Point mutations in a minibinder against an actinomycete calcium-binding protein

The target was a calcium-binding protein from Actinomycetes, or possibly one domain of it: MEPSDLDRVVEAVVVDAYGDDEEYVAFLTVLQEETQLPAAATLLGVPVTVTGFDYTDPARGLIATCRGPRETGEVSLADLAFPPDTVTAWIHAAYRHHLGLPPFPARPRPEWNWPA

The starting design was a helical minibinder of 85 residues: SRRRTKRLLKALIKLVELKGYDDLKEAASEALEALLEGDAKKARKIMEKFRKEAPKYGYDSRNLRKYIKKAIKDLEELEDEEDNN

Predicted structure:
Amino acid sequence: MEPSDLDRVVEAVVVDAYGDDEEYVAFLTVLQEETQLPAAATLLGVPVTVTGFDYTDPARGLIATCRGPRETGEVSLADLAFPPDTVTAWIHAAYRHHLGLPPFPARPRPEWNWPA
Amino acid sequence: SRRRTKRLLKALIKLVELKGYDDLKEAASEALEALLEGDAKKARKIMEKFRKEAPKYGYDSRNLRKYIKKAIKDLEELEDEEDNN
Repeated sequence: MEPSDLDRVVEAVVVDAYGDDEEYVAFLTVLQEETQLPAAATLLGVPVTVTGFDYTDPARGLIATCRGPRETGEVSLADLAFPPDTVTAWIHAAYRHHLGLPPFPARPRPEWNWPA
Repeated sequence: SRRRTKRLLKALIKLVELKGYDDLKEAASEALEALLEGDAKKARKIMEKFRKEAPKYGYDSRNLRKYIKKAIKDLEELEDEEDNN
């Protein structure tokens, strides 16, 4: 997965964004469109089910509501890993890249062109 | 495109929610509902009213005005496509 591919995804996602809130909301709307909820993910290696995405402030970044083995909670989206063969994982890799974090594994999707 | 326009309206709804502009959030939500029903003209008219009303609430963000204008432009393009089909 090449960093320049993720740069292109970020550019496409934030094309209309004019500040931090707008950039987070842009990723939020793309994830909500491309992810069929409930979605499988892992949090620090533990299987969880994602039931929603949200954004409240830049200090938290994007958040996800997760059902874990014992309880439901909100976690930083950045900490979730999605199945690598999903569009969600590809967009999530771009999101981590945009934050300056190493992306989690995702199958490259150079053909993805949103908002197409 | 309808997909881009839907994304812009959803983003606008979230942005006005973050600012606590409940009346404007309701208007933007109505515009999105109209778009999802396939009525881009109704959605645009709602957004034109939204644009006129926002300054009356002290809603004068340069970034948000750009979002609103872009959404209206995209809706106009969808209307033209619908008229040509």

The site combined acidic side chains with exposed nonpolar surface. The target's helices supplied Val25, Leu28 and Thr29, along with the acidic Asp21, Glu22, Glu33 and Glu34. A strand contributed Asp54, and loops added Asp16, Tyr18, Tyr55, Thr56 and the tail from Trp114 to Ala116.

The binder met this surface with helices 1 and 4. On helix 1, Arg3, Arg4, Arg7 and Lys14 formed salt bridges with the target's acids, while Leu8, Leu15 and Leu18 provided packing. On helix 4, Asn63, Lys66, Tyr67 and Lys70 faced the region of target Asp16, Tyr18 and Glu22. All structures and binding outcomes described here were computed, not measured. Each mutant was made from and compared with the template, meaning the best design up to that point.

The Leu15Pro mutant had a far lower predicted affinity than the starting design. In helix 1, the binder's leucine had rested against target Asp21, Glu22 and Val25, whereas the proline mutant could not be placed reliably on the target. Proline lacks the backbone NH needed for helical hydrogen bonding and has a shorter reach, so it may have both distorted the helix and removed useful nonpolar packing.

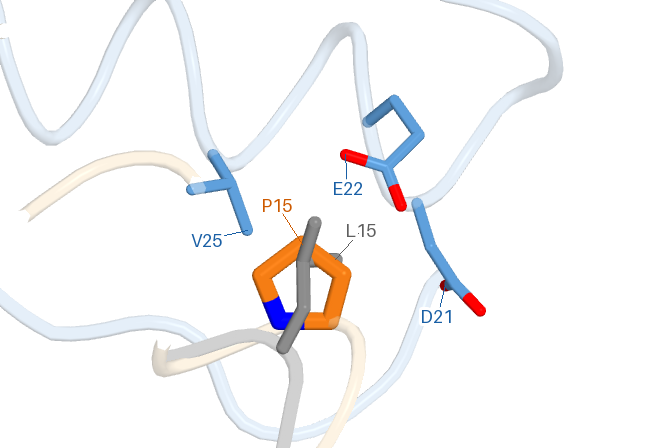
Binder Leu15Pro beside target Asp21, Glu22 and Val25, with the old side chain in gray, the new one in orange and target residues in blue. The close-ups each come from a single predicted structure, whose polar contacts are dashed; the text follows the consensus of the predictions, so the two can differ.

Leu18Arg, a turn further along helix 1, was predicted to impair binding. The leucine had lain against the target's loop residues Tyr55 and Thr56, and with arginine the binding arrangement became uncertain. A positive charge can look attractive against an acidic protein, but this particular patch probably suited a compact nonpolar side chain better.

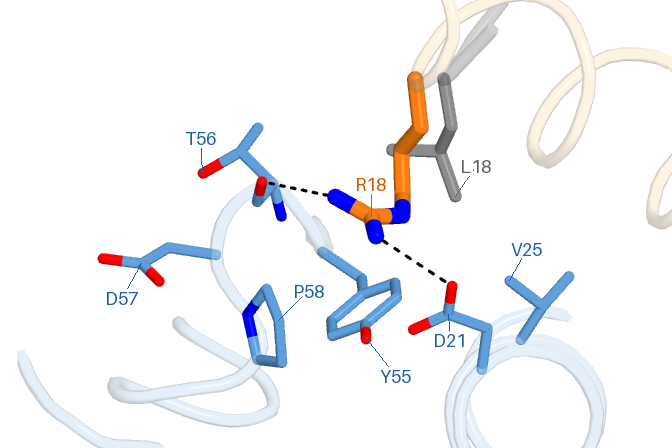
Binder Leu18Arg with target Tyr55, Thr56 and their neighbours.

On helix 4, Asn63Phe scored below the template. The binder's asparagine had hydrogen-bonded to the backbone of target Tyr18 and packed against both that residue and Glu22. A phenyl ring cannot make such a bond, which is a plausible cause, although the mutant gave no dependable model in which to check it.

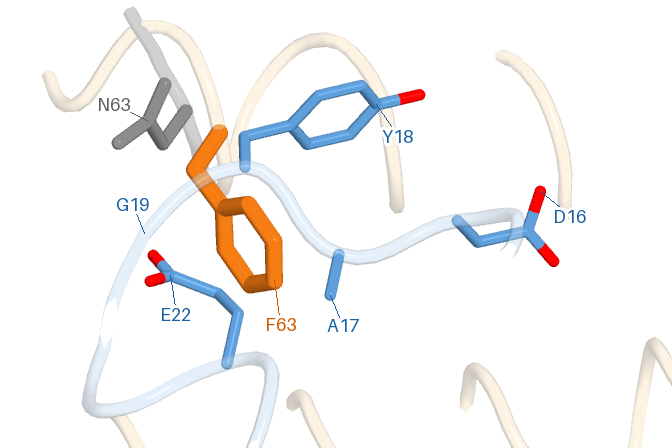
Binder Asn63Phe, laid onto the template's pose, near target Asp16, Tyr18 and Glu22.

Ala11Val was predicted to improve binding, and this mutant became the template. In the middle of helix 1, the alanine had only grazed target Val25 and Thr29, while valine reached far enough to pack against Val25. Elsewhere, binder Arg7 and Lys10 gained contact with target Thr29, and binder Tyr67 formed a hydrogen bond to the backbone of target Asp16. The added methyl groups probably filled spare room and helped the surrounding interface settle.

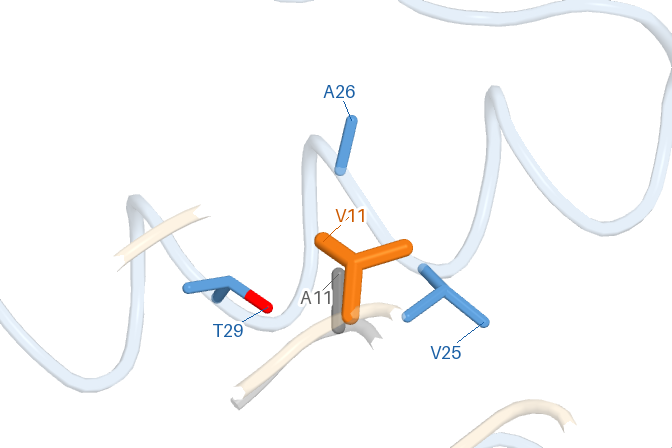
Binder Ala11Val facing target Val25, Ala26 and Thr29.

Made on the new template, Leu18Phe was expected to be a much weaker binder. The leucine's contact with target Tyr55 and Thr56 gave way to a complex that could not be modelled with confidence. Phenylalanine is hydrophobic too, so nonpolar character alone was apparently insufficient. Together with the arginine result, this suggested a space that fitted leucine but not a longer chain or a rigid ring.

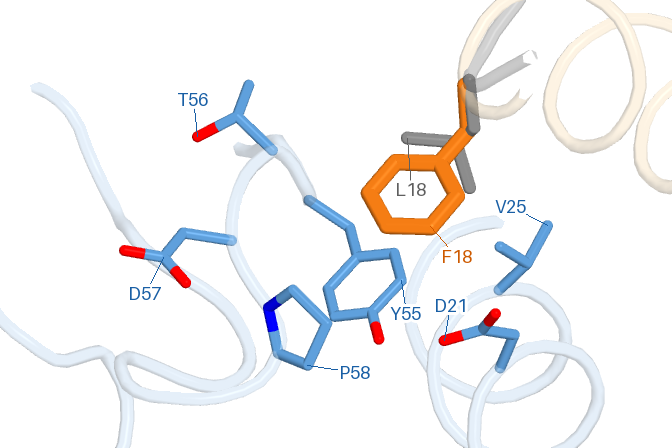
Binder Leu18Phe among target Asp21, Val25, Tyr55 and Thr56.

The predicted effect of Leu15His was strongly negative. In this template the binder's leucine lay against target Asp21 and Glu22, and no trustworthy placement emerged for the histidine mutant. Acidic residues have carbon atoms to pack against as well as charges, and a flat, polar imidazole may have covered that surface poorly.

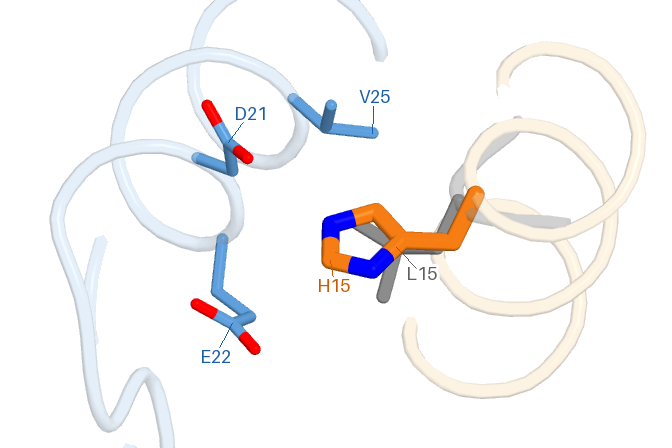
Binder Leu15His next to target Asp21, Glu22 and Val25.

Lys70Arg lowered the predicted affinity. The lysine on helix 4 made only glancing contact with target Asp16 and Tyr18 in this template, whereas arginine formed a salt bridge with Asp16. At the same time, binder Leu8 lost its packing against that aspartate. The larger guanidinium group may have disturbed the fit nearby, so a new salt bridge has to be weighed against what disappears with it.

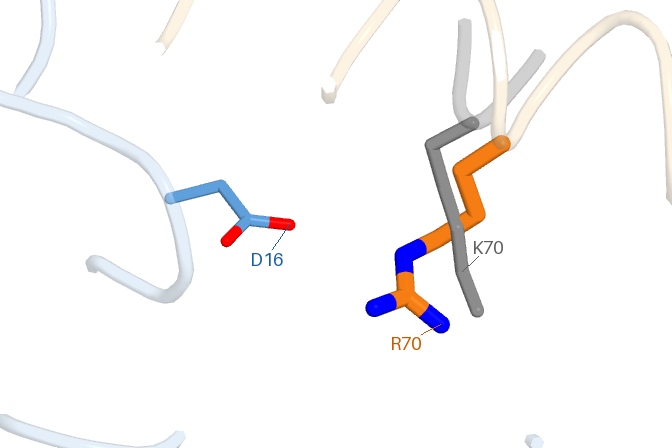
Binder Lys70Arg at target Asp16, with the old binder laid onto the new pose.

Lys14Ile scored far below the template. From helix 1, the lysine had packed against target Val25, Leu28 and Tyr55, formed a salt bridge with Asp54 and hydrogen-bonded to the Tyr55 backbone. The isoleucine mutant had no well-defined position on the target. Lysine probably suited this spot because its long carbon chain could cross nonpolar surface and deliver a charge at the far end, while isoleucine offers neither that reach nor that charge.

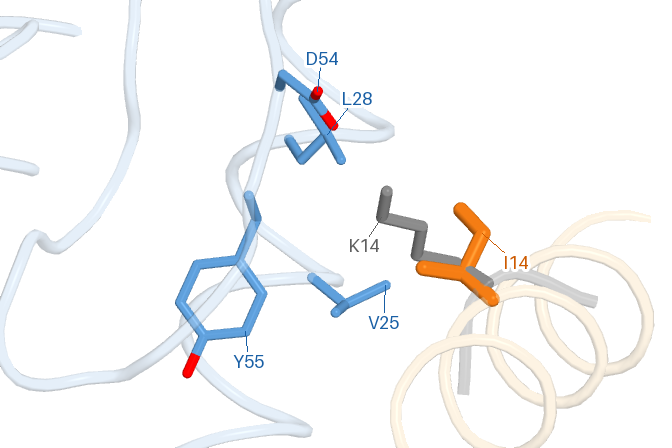
Binder Lys14Ile with target Val25, Leu28, Asp54 and Tyr55.

Predicted affinity was higher with Asp74Tyr, which joined Ala11Val in the template. The aspartate on helix 4 had made no consistent contact with the target, but tyrosine reached target Asp16 and hydrogen-bonded to it. Removing a negative charge near an acidic surface may also have helped. The gain came even though binder Asn63 lost its packing against target Glu22 and binder Tyr67 lost its bond to the backbone of target Asp16.

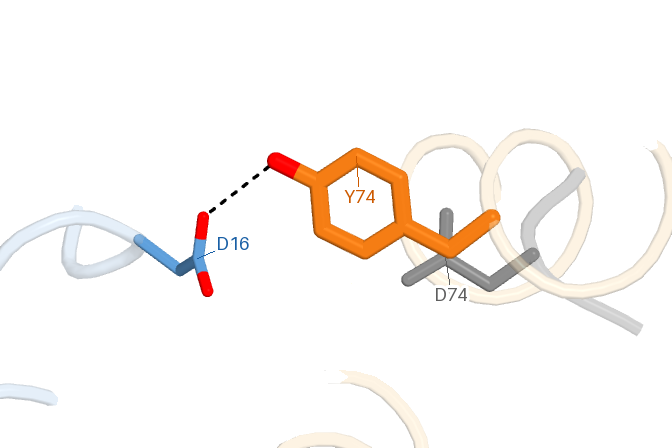
Binder Asp74Tyr and target Asp16.

Leu15Ile left the predicted affinity about the same and was not carried forward. Isoleucine sat against target Asp21, Glu22 and Val25 just as leucine had. Binder position 15 thus seemed to tolerate a change in branching when the side chain stayed aliphatic and of the same size.

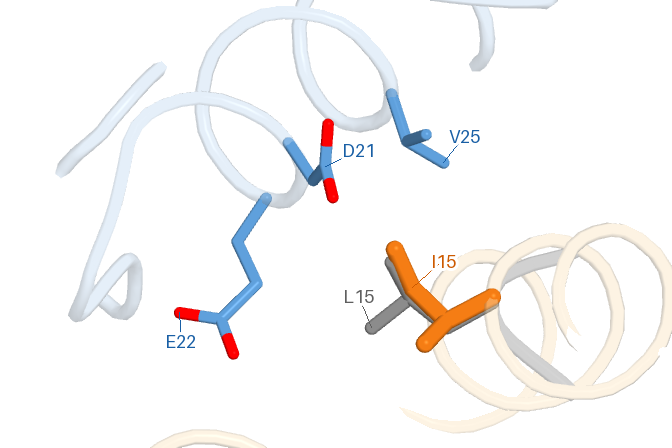
Binder Leu15Ile alongside target Asp21, Glu22 and Val25.

The Asn63Gln mutant was expected to be a weaker binder. Glutamine still touched target Tyr18, but it did not reproduce the asparagine's hydrogen bond to that residue's backbone. Both side chains end in an amide, so the likely problem was geometry, with the extra methylene carrying the donor out of position.

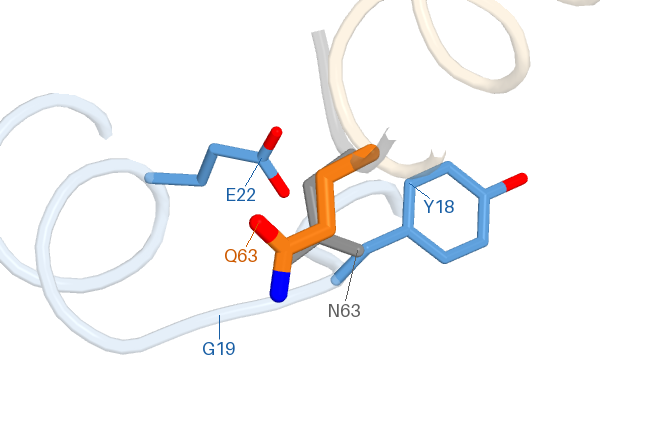
Binder Asn63Gln near target Tyr18, Gly19 and Glu22.

Arg7Tyr scored level with the template, which therefore kept its arginine. That helix 1 residue had formed a salt bridge with target Glu33 and leaned on Trp114 and Pro115. Tyrosine retained the contacts with the tail, added packing against target Ala26 and Thr29, and hydrogen-bonded to the backbone of target Val13, while binder Lys6 took over the bridge to Glu33. On helix 4, however, binder Lys70 lost contact with target Tyr18, and binder Tyr74 lost its bond to target Asp16. The gains and losses appeared to cancel.

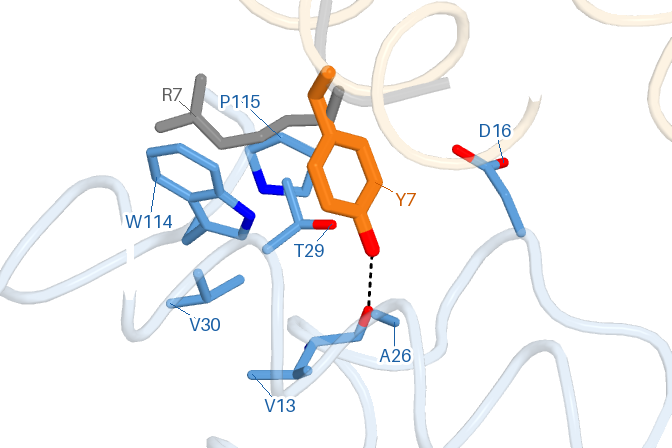
Binder Arg7Tyr among target Val13, Ala26, Thr29, Trp114 and Pro115.

The predicted effect of Arg3Lys was neutral, and the template stayed as it was. Near the start of helix 1, the arginine had paired with target Glu34 and rested on Trp114, whereas lysine found no lasting partner. Those contacts, despite looking favorable, probably contributed little.

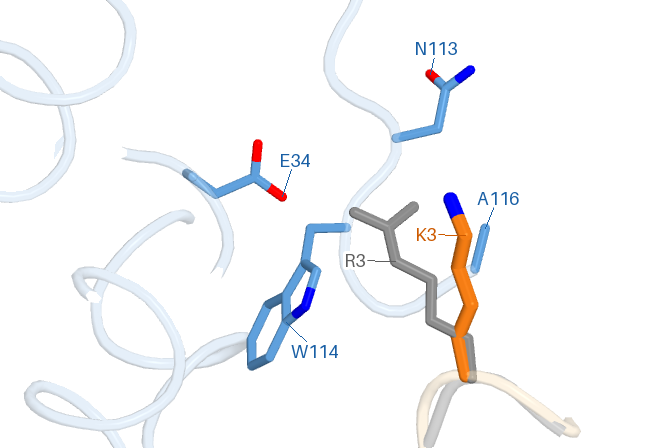
Binder Arg3Lys with target Glu34, Asn113, Trp114 and Ala116.

The same exchange one residue along, Arg4Lys, was predicted to impair binding. This arginine had formed a salt bridge with target Asp16, hydrogen-bonded to the backbone of Ala116, and packed against Val15, Pro115 and Ala116. Lysine kept only the Pro115 contact, and binder Lys70 also came away from target Tyr18. Arginine's broad guanidinium group can donate hydrogen bonds in several directions, which probably let it link the target's Asp16 loop and tail in a way that charge alone could not.

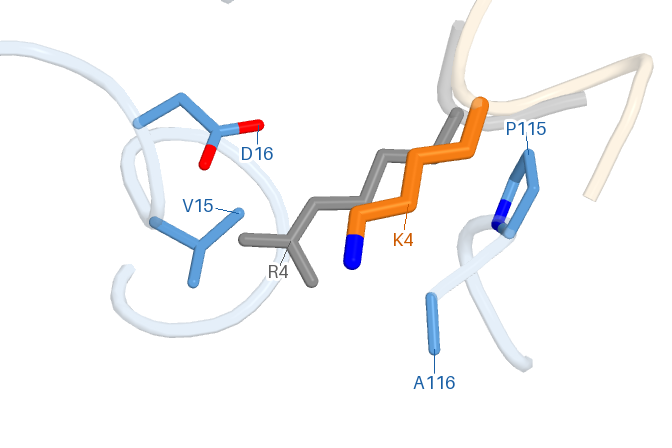
Binder Arg4Lys beside target Val15, Asp16, Pro115 and Ala116.

Asn84Asp made no appreciable difference to predicted binding and was not kept. At the far end of binder helix 4, neither side chain engaged the target in any sustained way. The salt bridge between binder Arg7 and target Glu33 disappeared from the model, with no evident cost.

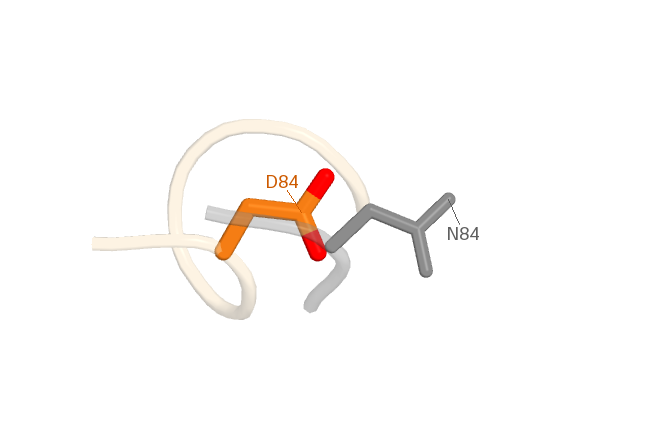
Binder Asn84Asp, with no target residue close enough to be drawn.

With Leu15Asn, predicted affinity was much lower. Leucine had covered target Asp21, Glu22 and Val25, and the asparagine mutant yielded no convincing complex. Asparagine resembles leucine in outline but is polar and less comfortable in a helix. Read alongside proline, histidine and isoleucine, it pointed to a need for a sizeable aliphatic side chain at binder position 15.

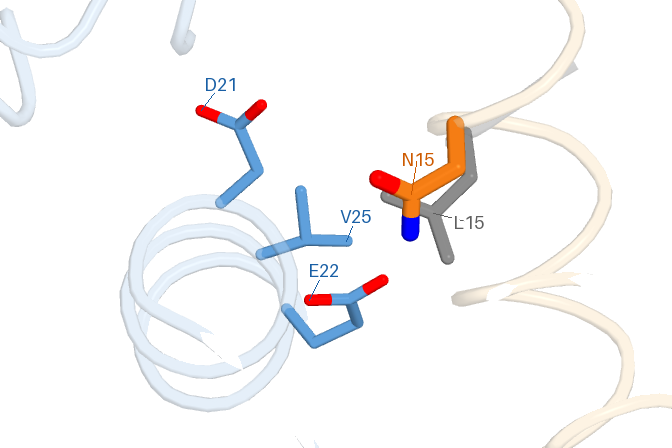
Binder Leu15Asn facing target Asp21, Glu22 and Val25.

Asn63Tyr had a negative predicted effect. Tyrosine packed against target Tyr18 without making the asparagine's backbone hydrogen bond, and binder Arg7 lost its salt bridge to target Glu33. Because that bridge had also vanished in the neutral Asn84Asp mutant, the missing hydrogen bond was the likelier cause, consistent with the phenylalanine and glutamine results.

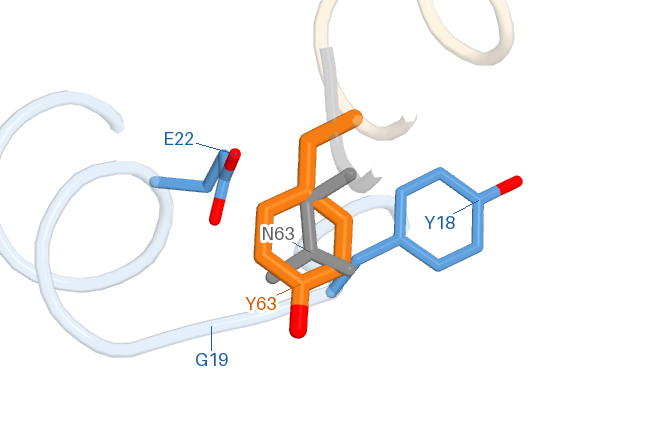
Binder Asn63Tyr next to target Tyr18, Gly19 and Glu22.

Leu64Pro scored above the template and was carried forward. Leucine and proline alike only brushed target Glu22, so the contacts did not explain the gain. Binder position 64 lies near the beginning of helix 4, where proline is generally easier to accommodate than in mid-helix. It might have stiffened the local backbone, but that remains conjecture.

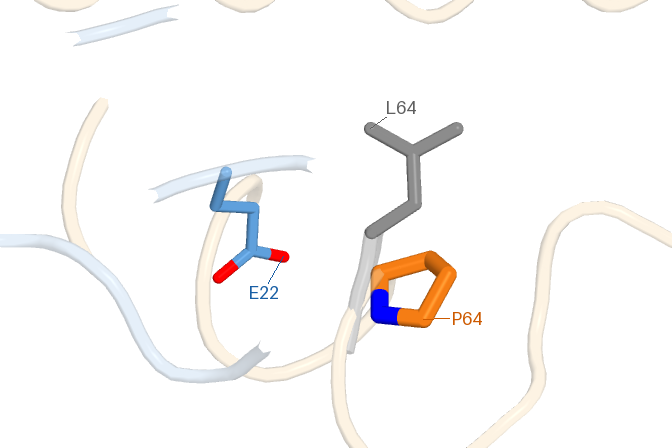
Binder Leu64Pro and target Glu22.

The best design overall was Ala11Val + Leu64Pro + Asp74Tyr, which was expected to be a far stronger binder than the starting design.

Its sequence was: SRRRTKRLLKVLIKLVELKGYDDLKEAASEALEALLEGDAKKARKIMEKFRKEAPKYGYDSRNPRKYIKKAIKYLEELEDEEDNN

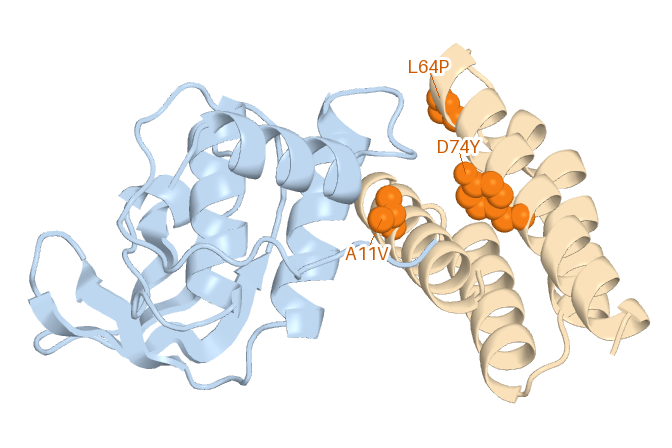
The whole final complex, with the target in pale blue, the binder in pale orange and the side chains from Ala11Val + Leu64Pro + Asp74Tyr as orange spheres.

For this target, the predictions favored a binder with closely fitted aliphatic side chains along helix 1: valine over alanine at position 11, against target Val25; leucine or isoleucine at 15, against target Asp21 and Val25; and leucine at 18, against target Tyr55 and Thr56. Around these they favored particular basic residues, with binder Lys14 reaching across nonpolar surface to target Asp54 and binder Arg4 joining target Asp16 to the tail. On helix 4 they preferred asparagine at 63 for its bond to the backbone of target Tyr18, proline at 64, lysine at 70, and tyrosine at 74 as a hydrogen-bond partner for target Asp16. Binder positions 3, 7 and 84 tolerated the one substitution tried at each.

The predictions disfavored proline or polar residues at binder position 15, arginine or phenylalanine at 18, a shorter nonpolar residue at 14, and larger side chains at 63. They also argued against treating lysine and arginine as interchangeable at positions 4 and 70. Acidic as the site was, the models favored positive charge where the side chain carrying it also had a suitable length and shape.